# Mutations at the interface between a nanobody and an FHA domain

The surface covered by this nanobody is a patch of β-strands and adjoining loops on an FHA domain-containing protein from Gammaproteobacteria. It presents exposed aromatic and aliphatic side chains alongside polar and charged ones. All structures and effects described here come from a structure prediction model, and real binding may differ.

Target sequence: MAEGSLCPILELRCQGKVLGRYSLEPFHSLSIGRDPGNPIVVNDPAISRHHAEIFTLSTQRRDVVIKDLGSTNGTRVRGQRIERQILEIGDVIQLGSHELVLVRS

Starting nanobody sequence: QVQLAETGGGLVQPGGARTLSCAASESLSNFLVIGWYRQAPGKPRELVAEITSDGRTYYGDSLKGRFTISRDNAANTVNLQMNNLAPEDTALYYCNALWDYGLYVRYYWGQGTQVTVSS

Structure prediction before any mutation:
Amino acid sequence: MAEGSLCPILELRCQGKVLGRYSLEPFHSLSIGRDPGNPIVVNDPAISRHHAEIFTLSTQRRDVVIKDLGSTNGTRVRGQRIERQILEIGDVIQLGSHELVLVRS
Amino acid sequence: QVQLAETGGGLVQPGGARTLSCAASESLSNFLVIGWYRQAPGKPRELVAEITSDGRTYYGDSLKGRFTISRDNAANTVNLQMNNLAPEDTALYYCNALWDYGLYVRYYWGQGTQVTVSS
Repeated sequence: MAEGSLCPILELRCQGKVLGRYSLEPFHSLSIGRDPGNPIVVNDPAISRHHAEIFTLSTQRRDVVIKDLGSTNGTRVRGQRIERQILEIGDVIQLGSHELVLVRS
Repeated sequence: QVQLAETGGGLVQPGGARTLSCAASESLSNFLVIGWYRQAPGKPRELVAEITSDGRTYYGDSLKGRFTISRDNAANTVNLQMNNLAPEDTALYYCNALWDYGLYVRYYWGQGTQVTVSS
């Protein structure tokens, strides 16, 4: 990776328990949903099969972006329903009873 | 699926200039970011320049002031103007695009175009 060795990391949690950690590699995106084909699988009835997607907008600035994919119940960050949102470290994406947290960017 | 084709490479003398073009097979209305990267033999691939759909640009640290990225909607290309080229700029130059299809986003790479600056 040309911009150093540290990739953004997303942490999936449910009721405070960490279920998984996911590294956002350069030139890759991480889709989120109930469908087992997603890199981030969220087994939650409130979550669409293809719910949202996380990617970087700029490799120089490493802006981490969450994009809602037309989900039934929407994607919320900081209490607000979003279509597309730049995340900051500590931001929590609400996913039904689950949370996805940007723990390193 | 988007296909990217780089043109404009070739042999150039030190101090020379080149414009590289990255042509997209689909309209530029749906990209989120398109960038130029380069890789010299034995070195990791590095960012040269990138441009977002809203026109913001970013450049690799060692390239400030010599290279300019721009978008040409009429030609459906993203161009890299390179000035004052030096032997250390010799590399295979690639474009990469992050494309938004609504239901997913996807990264695409071109095949690359070689720029060789004589020593």

Residues are numbered sequentially along each chain, without an antibody numbering scheme. Every mutation is in the nanobody. Each mutant is made from, and compared with, the current lead, which at first is the starting design.

## The base of CDR3 and the CDR2 strand

Leu98Gly, in CDR3, is predicted to be strongly deleterious. Leu98 lies against the target's Phe55, and once its side chain is removed the model cannot place the nanobody with confidence. Leucine probably shields the exposed ring from water, which glycine cannot do.

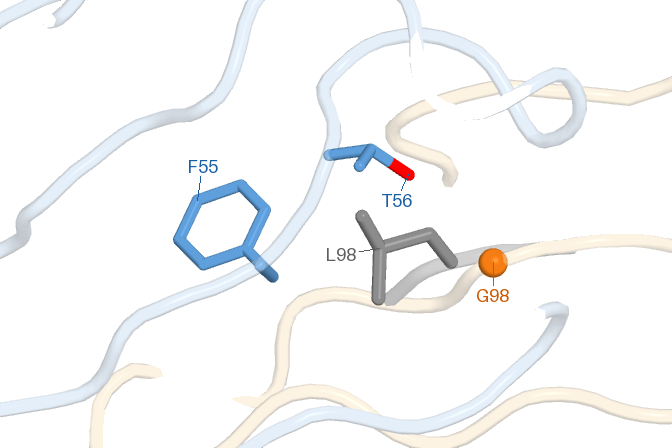
Leu98Gly beside target Phe55 and Thr56, with the old side chain in gray, the new one in orange and target residues in blue, as in all close-ups. Only one of the repeated predictions is pictured each time, with dashes for its possible hydrogen bonds; the discussion ignores those that don't recur across predictions.

Asn96Ala, also in CDR3, ranks far worse than the current lead. Asn96 rests against the target's Phe27, whereas the alanine mutant has no reliable binding mode. The shorter side chain may leave a gap beside the ring, although the amide could also help to shape CDR3.

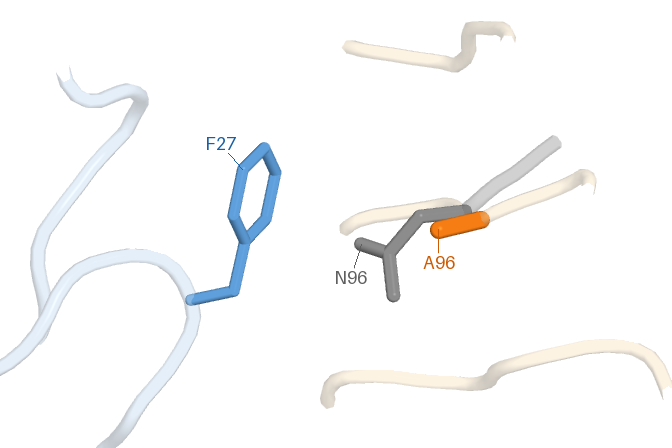
Asn96Ala shown with target Phe27.

Glu50Gln, in CDR2, lowers predicted affinity. Glu50 hydrogen bonds to the target's Ser58 and Thr59 and to the backbone of Thr59 and Gln60, while glutamine only grazes the target's Leu57. The nanobody's Tyr107 gains packing on target Phe55, but framework residues Tyr37 and Leu47 lose, respectively, a hydrogen bond to target Thr59 and contact with target Gln60. Because the two side chains are similar in size, the loop's hydroxyl and backbone NH groups probably favor a charged carboxylate as their acceptor.

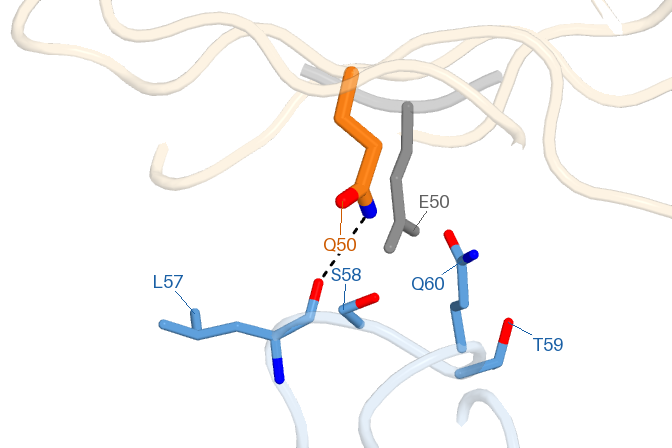
Glu50Gln with target Leu57, Ser58, Thr59 and Gln60.

Tyr58Gly in CDR2, combined with Val105Phe in CDR3, gives a large predicted loss. In the current lead, Tyr58 lies across the target's Ser58, Gln60 and Arg61 and hydrogen bonds to Arg61. Val105 packs against the target's Glu53 and Phe55, and its backbone hydrogen bonds to Glu53. The double mutant has no dependable pose and cannot by itself show which mutation is responsible.

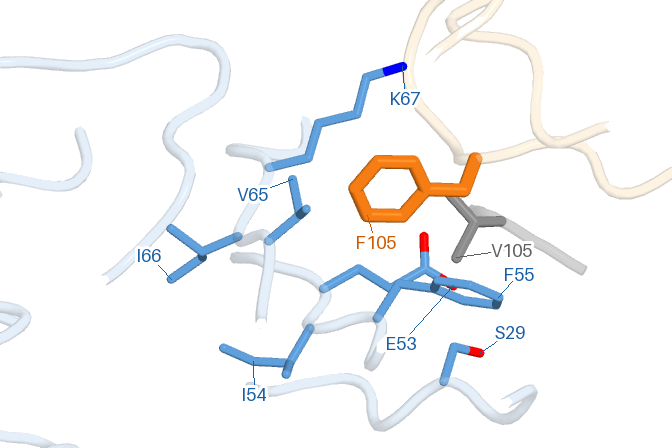
Val105Phe amid target Ser29, Glu53, Ile54, Phe55, Val65, Ile66 and Lys67.

For Leu98Phe, predicted affinity is much lower. The leucine's contact with target Phe55 gives way to an uncertain placement of the whole nanobody. Since glycine also fares badly, the position seems to need a particular size and shape as well as hydrophobicity, and a rigid ring may not fit.

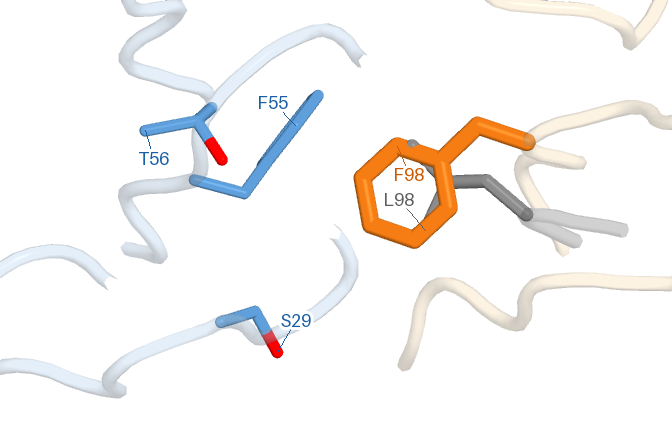
Leu98Phe near target Ser29, Phe55 and Thr56.

## The rim and the contacts with the target's aromatic residues

Leu103Ile, in CDR3, is predicted to be neutral and is not retained. Both isomers merely brush the target's Leu69, so moving the branch point has little packing to improve or disturb.

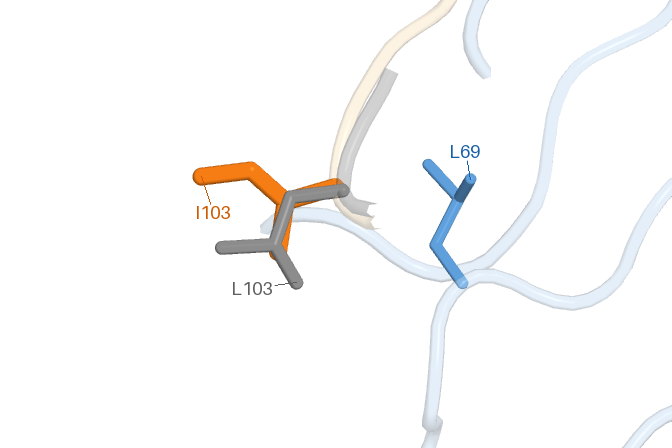
Leu103Ile next to target Leu69.

Tyr58Gly on its own ranks better and becomes the current lead. The tyrosine's packing on target Ser58, Gln60 and Arg61 disappears along with its hydrogen bond, leaving glycine in marginal contact with Gln60. Lost contacts do not explain a gain, though the ring may have crowded this loop. The result also implicates Val105Phe in the earlier double mutant's loss, perhaps because phenylalanine is too large to sit against the target strand.

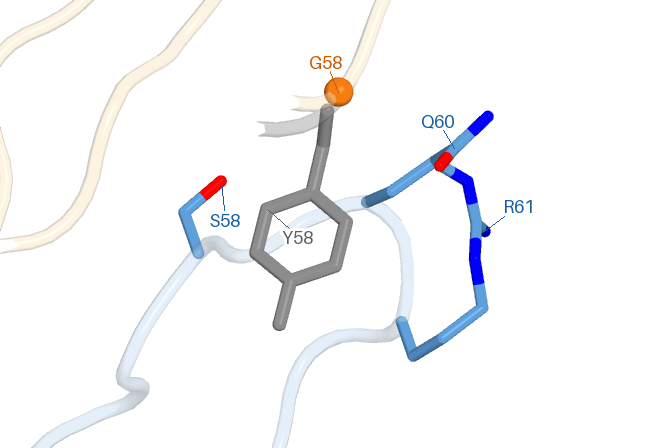
Tyr58Gly with target Ser58, Gln60 and Arg61.

Tyr107Phe, in CDR3, is predicted to be deleterious. In the current lead, Tyr107 packs against the target's Phe27 and His28 and hydrogen bonds to both the backbone and side chain of Thr56. Phenylalanine keeps the packing and also reaches target Phe55, but lacks the hydroxyl for those bonds. The nanobody's Glu50 and Val105 also lose packing on target Ser58 and Glu53, respectively. In this background, the hydroxyl may help to seat the interface.

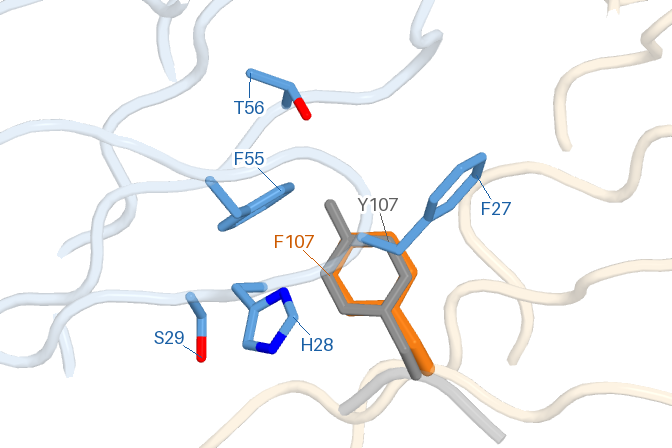
Tyr107Phe among target Phe27, His28, Ser29, Phe55 and Thr56.

Thr52Phe, in CDR2, leaves predicted affinity essentially unchanged, and threonine is kept. Thr52 has no consistent target contact here, whereas phenylalanine lies against the target's Leu57 and Ser58. However, the nanobody's Glu50 loses its packing on Ser58 and its bonds to the backbone of target Thr59 and Gln60. The new hydrophobic contact and the disrupted polar network plausibly cancel.

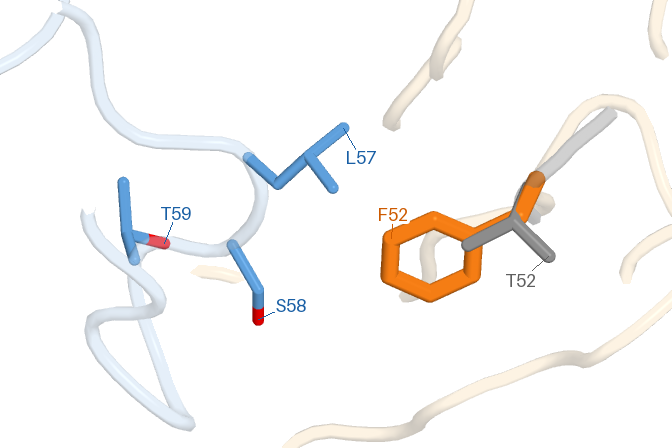
Thr52Phe beside target Leu57, Ser58 and Thr59.

With Leu32Val, in CDR1, the design ranks worse. Both residues pack against the target's Phe55, so the contacts alone do not account for the difference. Valine is shorter and branches closer to the backbone, and may cover the ring less well.

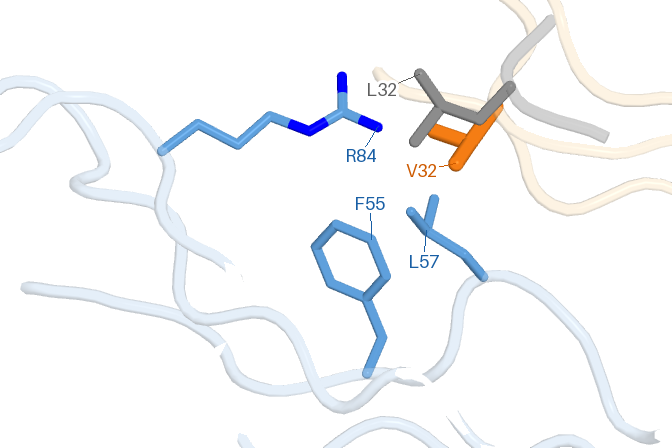
Leu32Val with target Phe55, Leu57 and Arg84.

Ser53Asp in CDR2 and Leu103Arg in CDR3 together give a predicted gain, and both are carried into the current lead. Ser53 has no stable partner, but aspartate forms a salt bridge with the target's Arg84. Arg103, like the leucine it replaces, only skims the target's Leu69. The salt bridge is the more evident explanation, but neither mutation is tested alone, so the credit cannot be assigned.

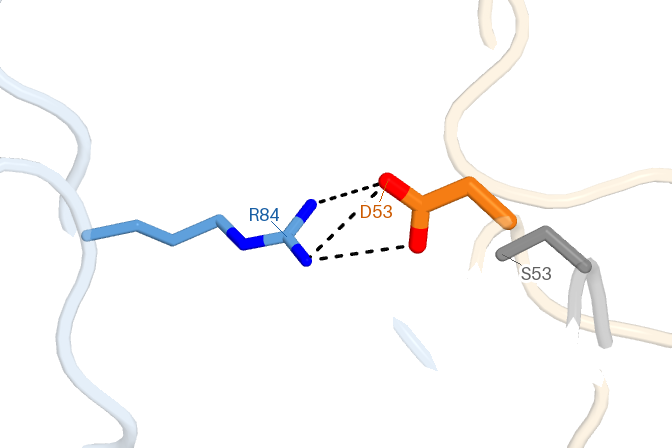
Ser53Asp and target Arg84.

## CDR2 and CDR3 along the target strand and its flanking loops

The CDR2 pair Glu50Leu and Thr52Pro is predicted to be strongly deleterious. In the current lead, Glu50 bonds to the target's Ser58–Gln60 segment and Thr52 now rests on target Leu57. The mutant adopts a shifted pose, with Leu50 against target Asp63 and Pro52 against target Ile86. The nanobody's Leu32 moves from target Phe55 to Arg84, and its Val105 releases target Glu53; new contacts through Tyr107 do not compensate. Leucine cannot accept the loop's hydrogen bonds and proline may distort CDR2, but their contributions are not separable.

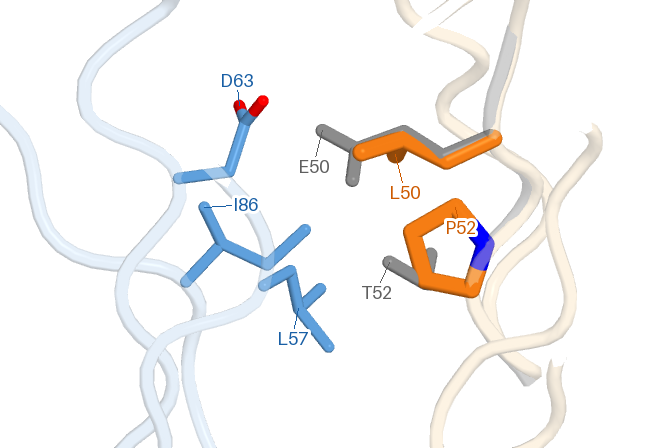
Glu50Leu and Thr52Pro with target Leu57, Asp63 and Ile86, the previous nanobody being superposed on the new pose.

Tyr107Phe, now made in the lead containing Asp53 and Arg103, is predicted to be neutral and is not adopted. The ring still packs against target Phe27 and His28, while the bond to the backbone of target Thr56 is lost, as is the packing of nanobody Glu50 on target Thr59. In this lead the tyrosine has no bond to the Thr56 side chain, so there may be less to lose. The hydroxyl's value appears to depend on the background.

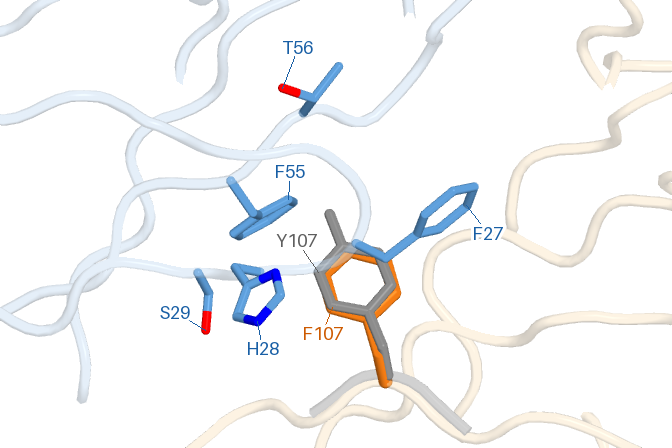
Tyr107Phe in the later background, with target Phe27, His28, Ser29, Phe55 and Thr56.

Glu50Ser results in a predicted loss. Serine leaves the target's Ser58–Gln60 segment and hydrogen bonds to target Asp63 as the pose shifts. Nanobody residues Leu32, Thr52 and Arg56 find new partners in target Arg84, Ile86 and Glu88, respectively. Meanwhile Leu32 leaves target Phe55, Asp100 loses packing on target Lys67, and Val105 loses its backbone bond to target Glu53. Together with the other substitutions at position 50, this suggests that glutamate's reach and charge hold the nanobody in register.

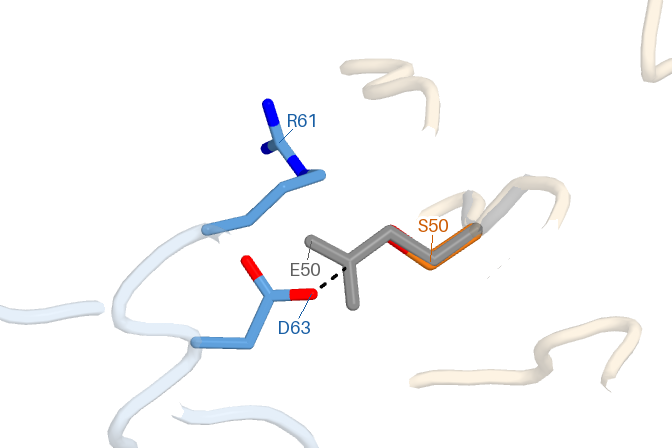
Glu50Ser near target Arg61 and Asp63, with the previous nanobody superposed on the new pose.

Gly102Gln with Tyr104Pro, both in CDR3, ranks far worse. Gly102 and Tyr104 touch the target only lightly, around Lys67, Leu69 and Glu53, and their replacements are similarly peripheral. The nanobody's Asp100 gains a backbone bond to target Lys67 and a salt bridge with target Arg84, and Leu32 reaches target Leu57, but Glu50 loses its packing and backbone bond at target Thr59. These contacts hardly explain so large a loss. Removing a glycine and adding a proline both restrict the backbone, so an altered CDR3 conformation is a possible cause.

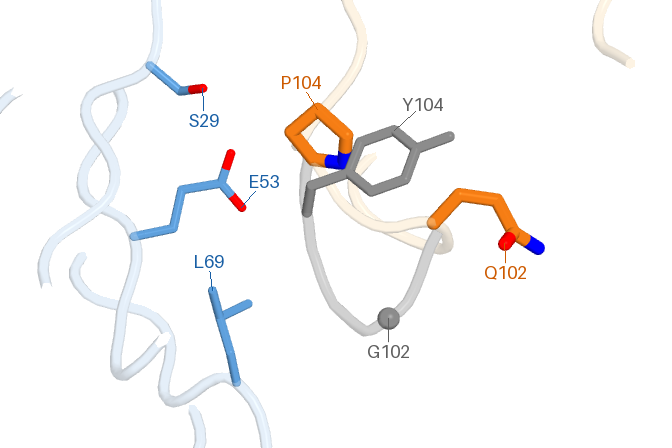
Gly102Gln and Tyr104Pro with target Ser29, Glu53 and Leu69.

Predicted affinity falls sharply with Tyr107Pro, and no convincing pose remains. Proline offers neither the ring that meets target Phe27 and His28 nor the hydroxyl that reaches the backbone of target Thr56, and it may bend the nanobody's backbone. The milder effects of phenylalanine suggest that the ring matters more than the hydroxyl.

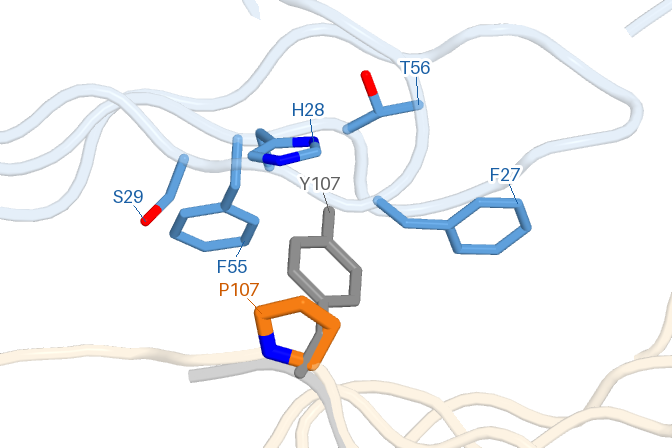
Tyr107Pro superposed on the earlier design's pose, with target Phe27, His28, Ser29, Phe55 and Thr56.

Arg56Ser, in CDR2, is predicted to be beneficial and becomes the current lead. Arg56 forms a salt bridge with the target's Asp63 but also places its positive charge close to the target's Arg61. Serine gives up both interactions and only just reaches Arg61. Relief of the repulsion apparently outweighs the lost salt bridge.

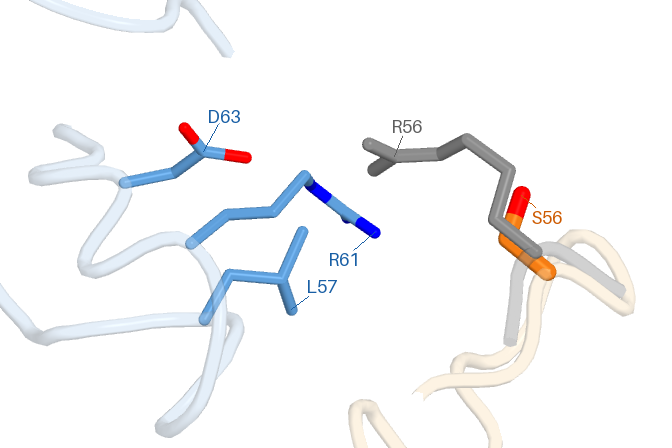
Arg56Ser with target Leu57, Arg61 and Asp63.

Leu98Asp gives a large predicted loss. Aspartate abandons target Phe55 for target Ser58, packing against it and bonding to its side chain and backbone. Other contacts rearrange too: the nanobody's Leu32 and Val33 gain target Leu57 and Thr59, respectively, while Tyr37 trades target Phe27 and Thr59 for the backbone of Ser58, and Leu47 leaves Thr59. A carboxylate is poorly suited to covering an aromatic ring, and the new polar contacts seem unable to replace the leucine's fit.

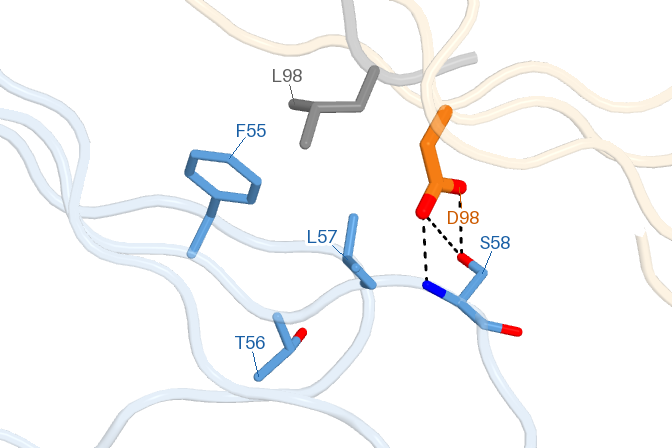
Leu98Asp beside target Phe55, Thr56, Leu57 and Ser58.

## The interface as a whole

The best design carries Ser53Asp, Arg56Ser, Tyr58Gly and Leu103Arg. It ranks far better than the starting nanobody, and its interface is predicted with confidence.

Final nanobody sequence: QVQLAETGGGLVQPGGARTLSCAASESLSNFLVIGWYRQAPGKPRELVAEITDDGSTGYGDSLKGRFTISRDNAANTVNLQMNNLAPEDTALYYCNALWDYGRYVRYYWGQGTQVTVSS

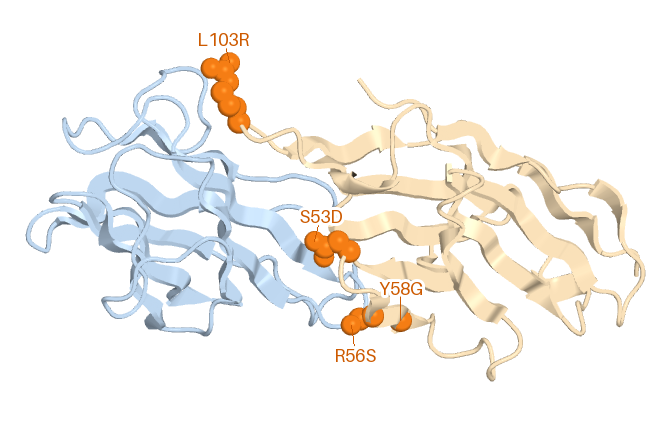
The final complex, with the target in pale blue, the nanobody in pale orange and side chains that differ from the starting design as orange spheres.

The predictions favor close-fitting cover for the target's exposed phenylalanines. Target Phe55 is best served by leucines at nanobody positions 32 and 98, with valine at 32 and glycine, phenylalanine or aspartate at 98 all ranking worse. Target Phe27 is surrounded by the nanobody's Tyr37, Asn96, Tyr107 and Trp109. Here the predictions favor asparagine over alanine at 96 and an aromatic ring at 107, preferably tyrosine.

For the target's Ser58–Gln60 segment, the favored partner is glutamate at nanobody position 50. Valine at 105 appears to suit the strand at target Glu53, while Val33 and Thr52 cover target Leu57. At the rim, the best design pairs Asp100 with target Lys67 and Asp53 with target Arg84, although neither salt bridge is tested in isolation. Near target Arg61, small uncharged residues are favored at nanobody positions 56 and 58.

The predictions argue against positive charge beside target Arg61, extra bulk at nanobody positions 98 and 105, and probably proline in the contacting loops. They also disfavor new contacts that come at the expense of the Phe55 packing or the Glu50 hydrogen bonds.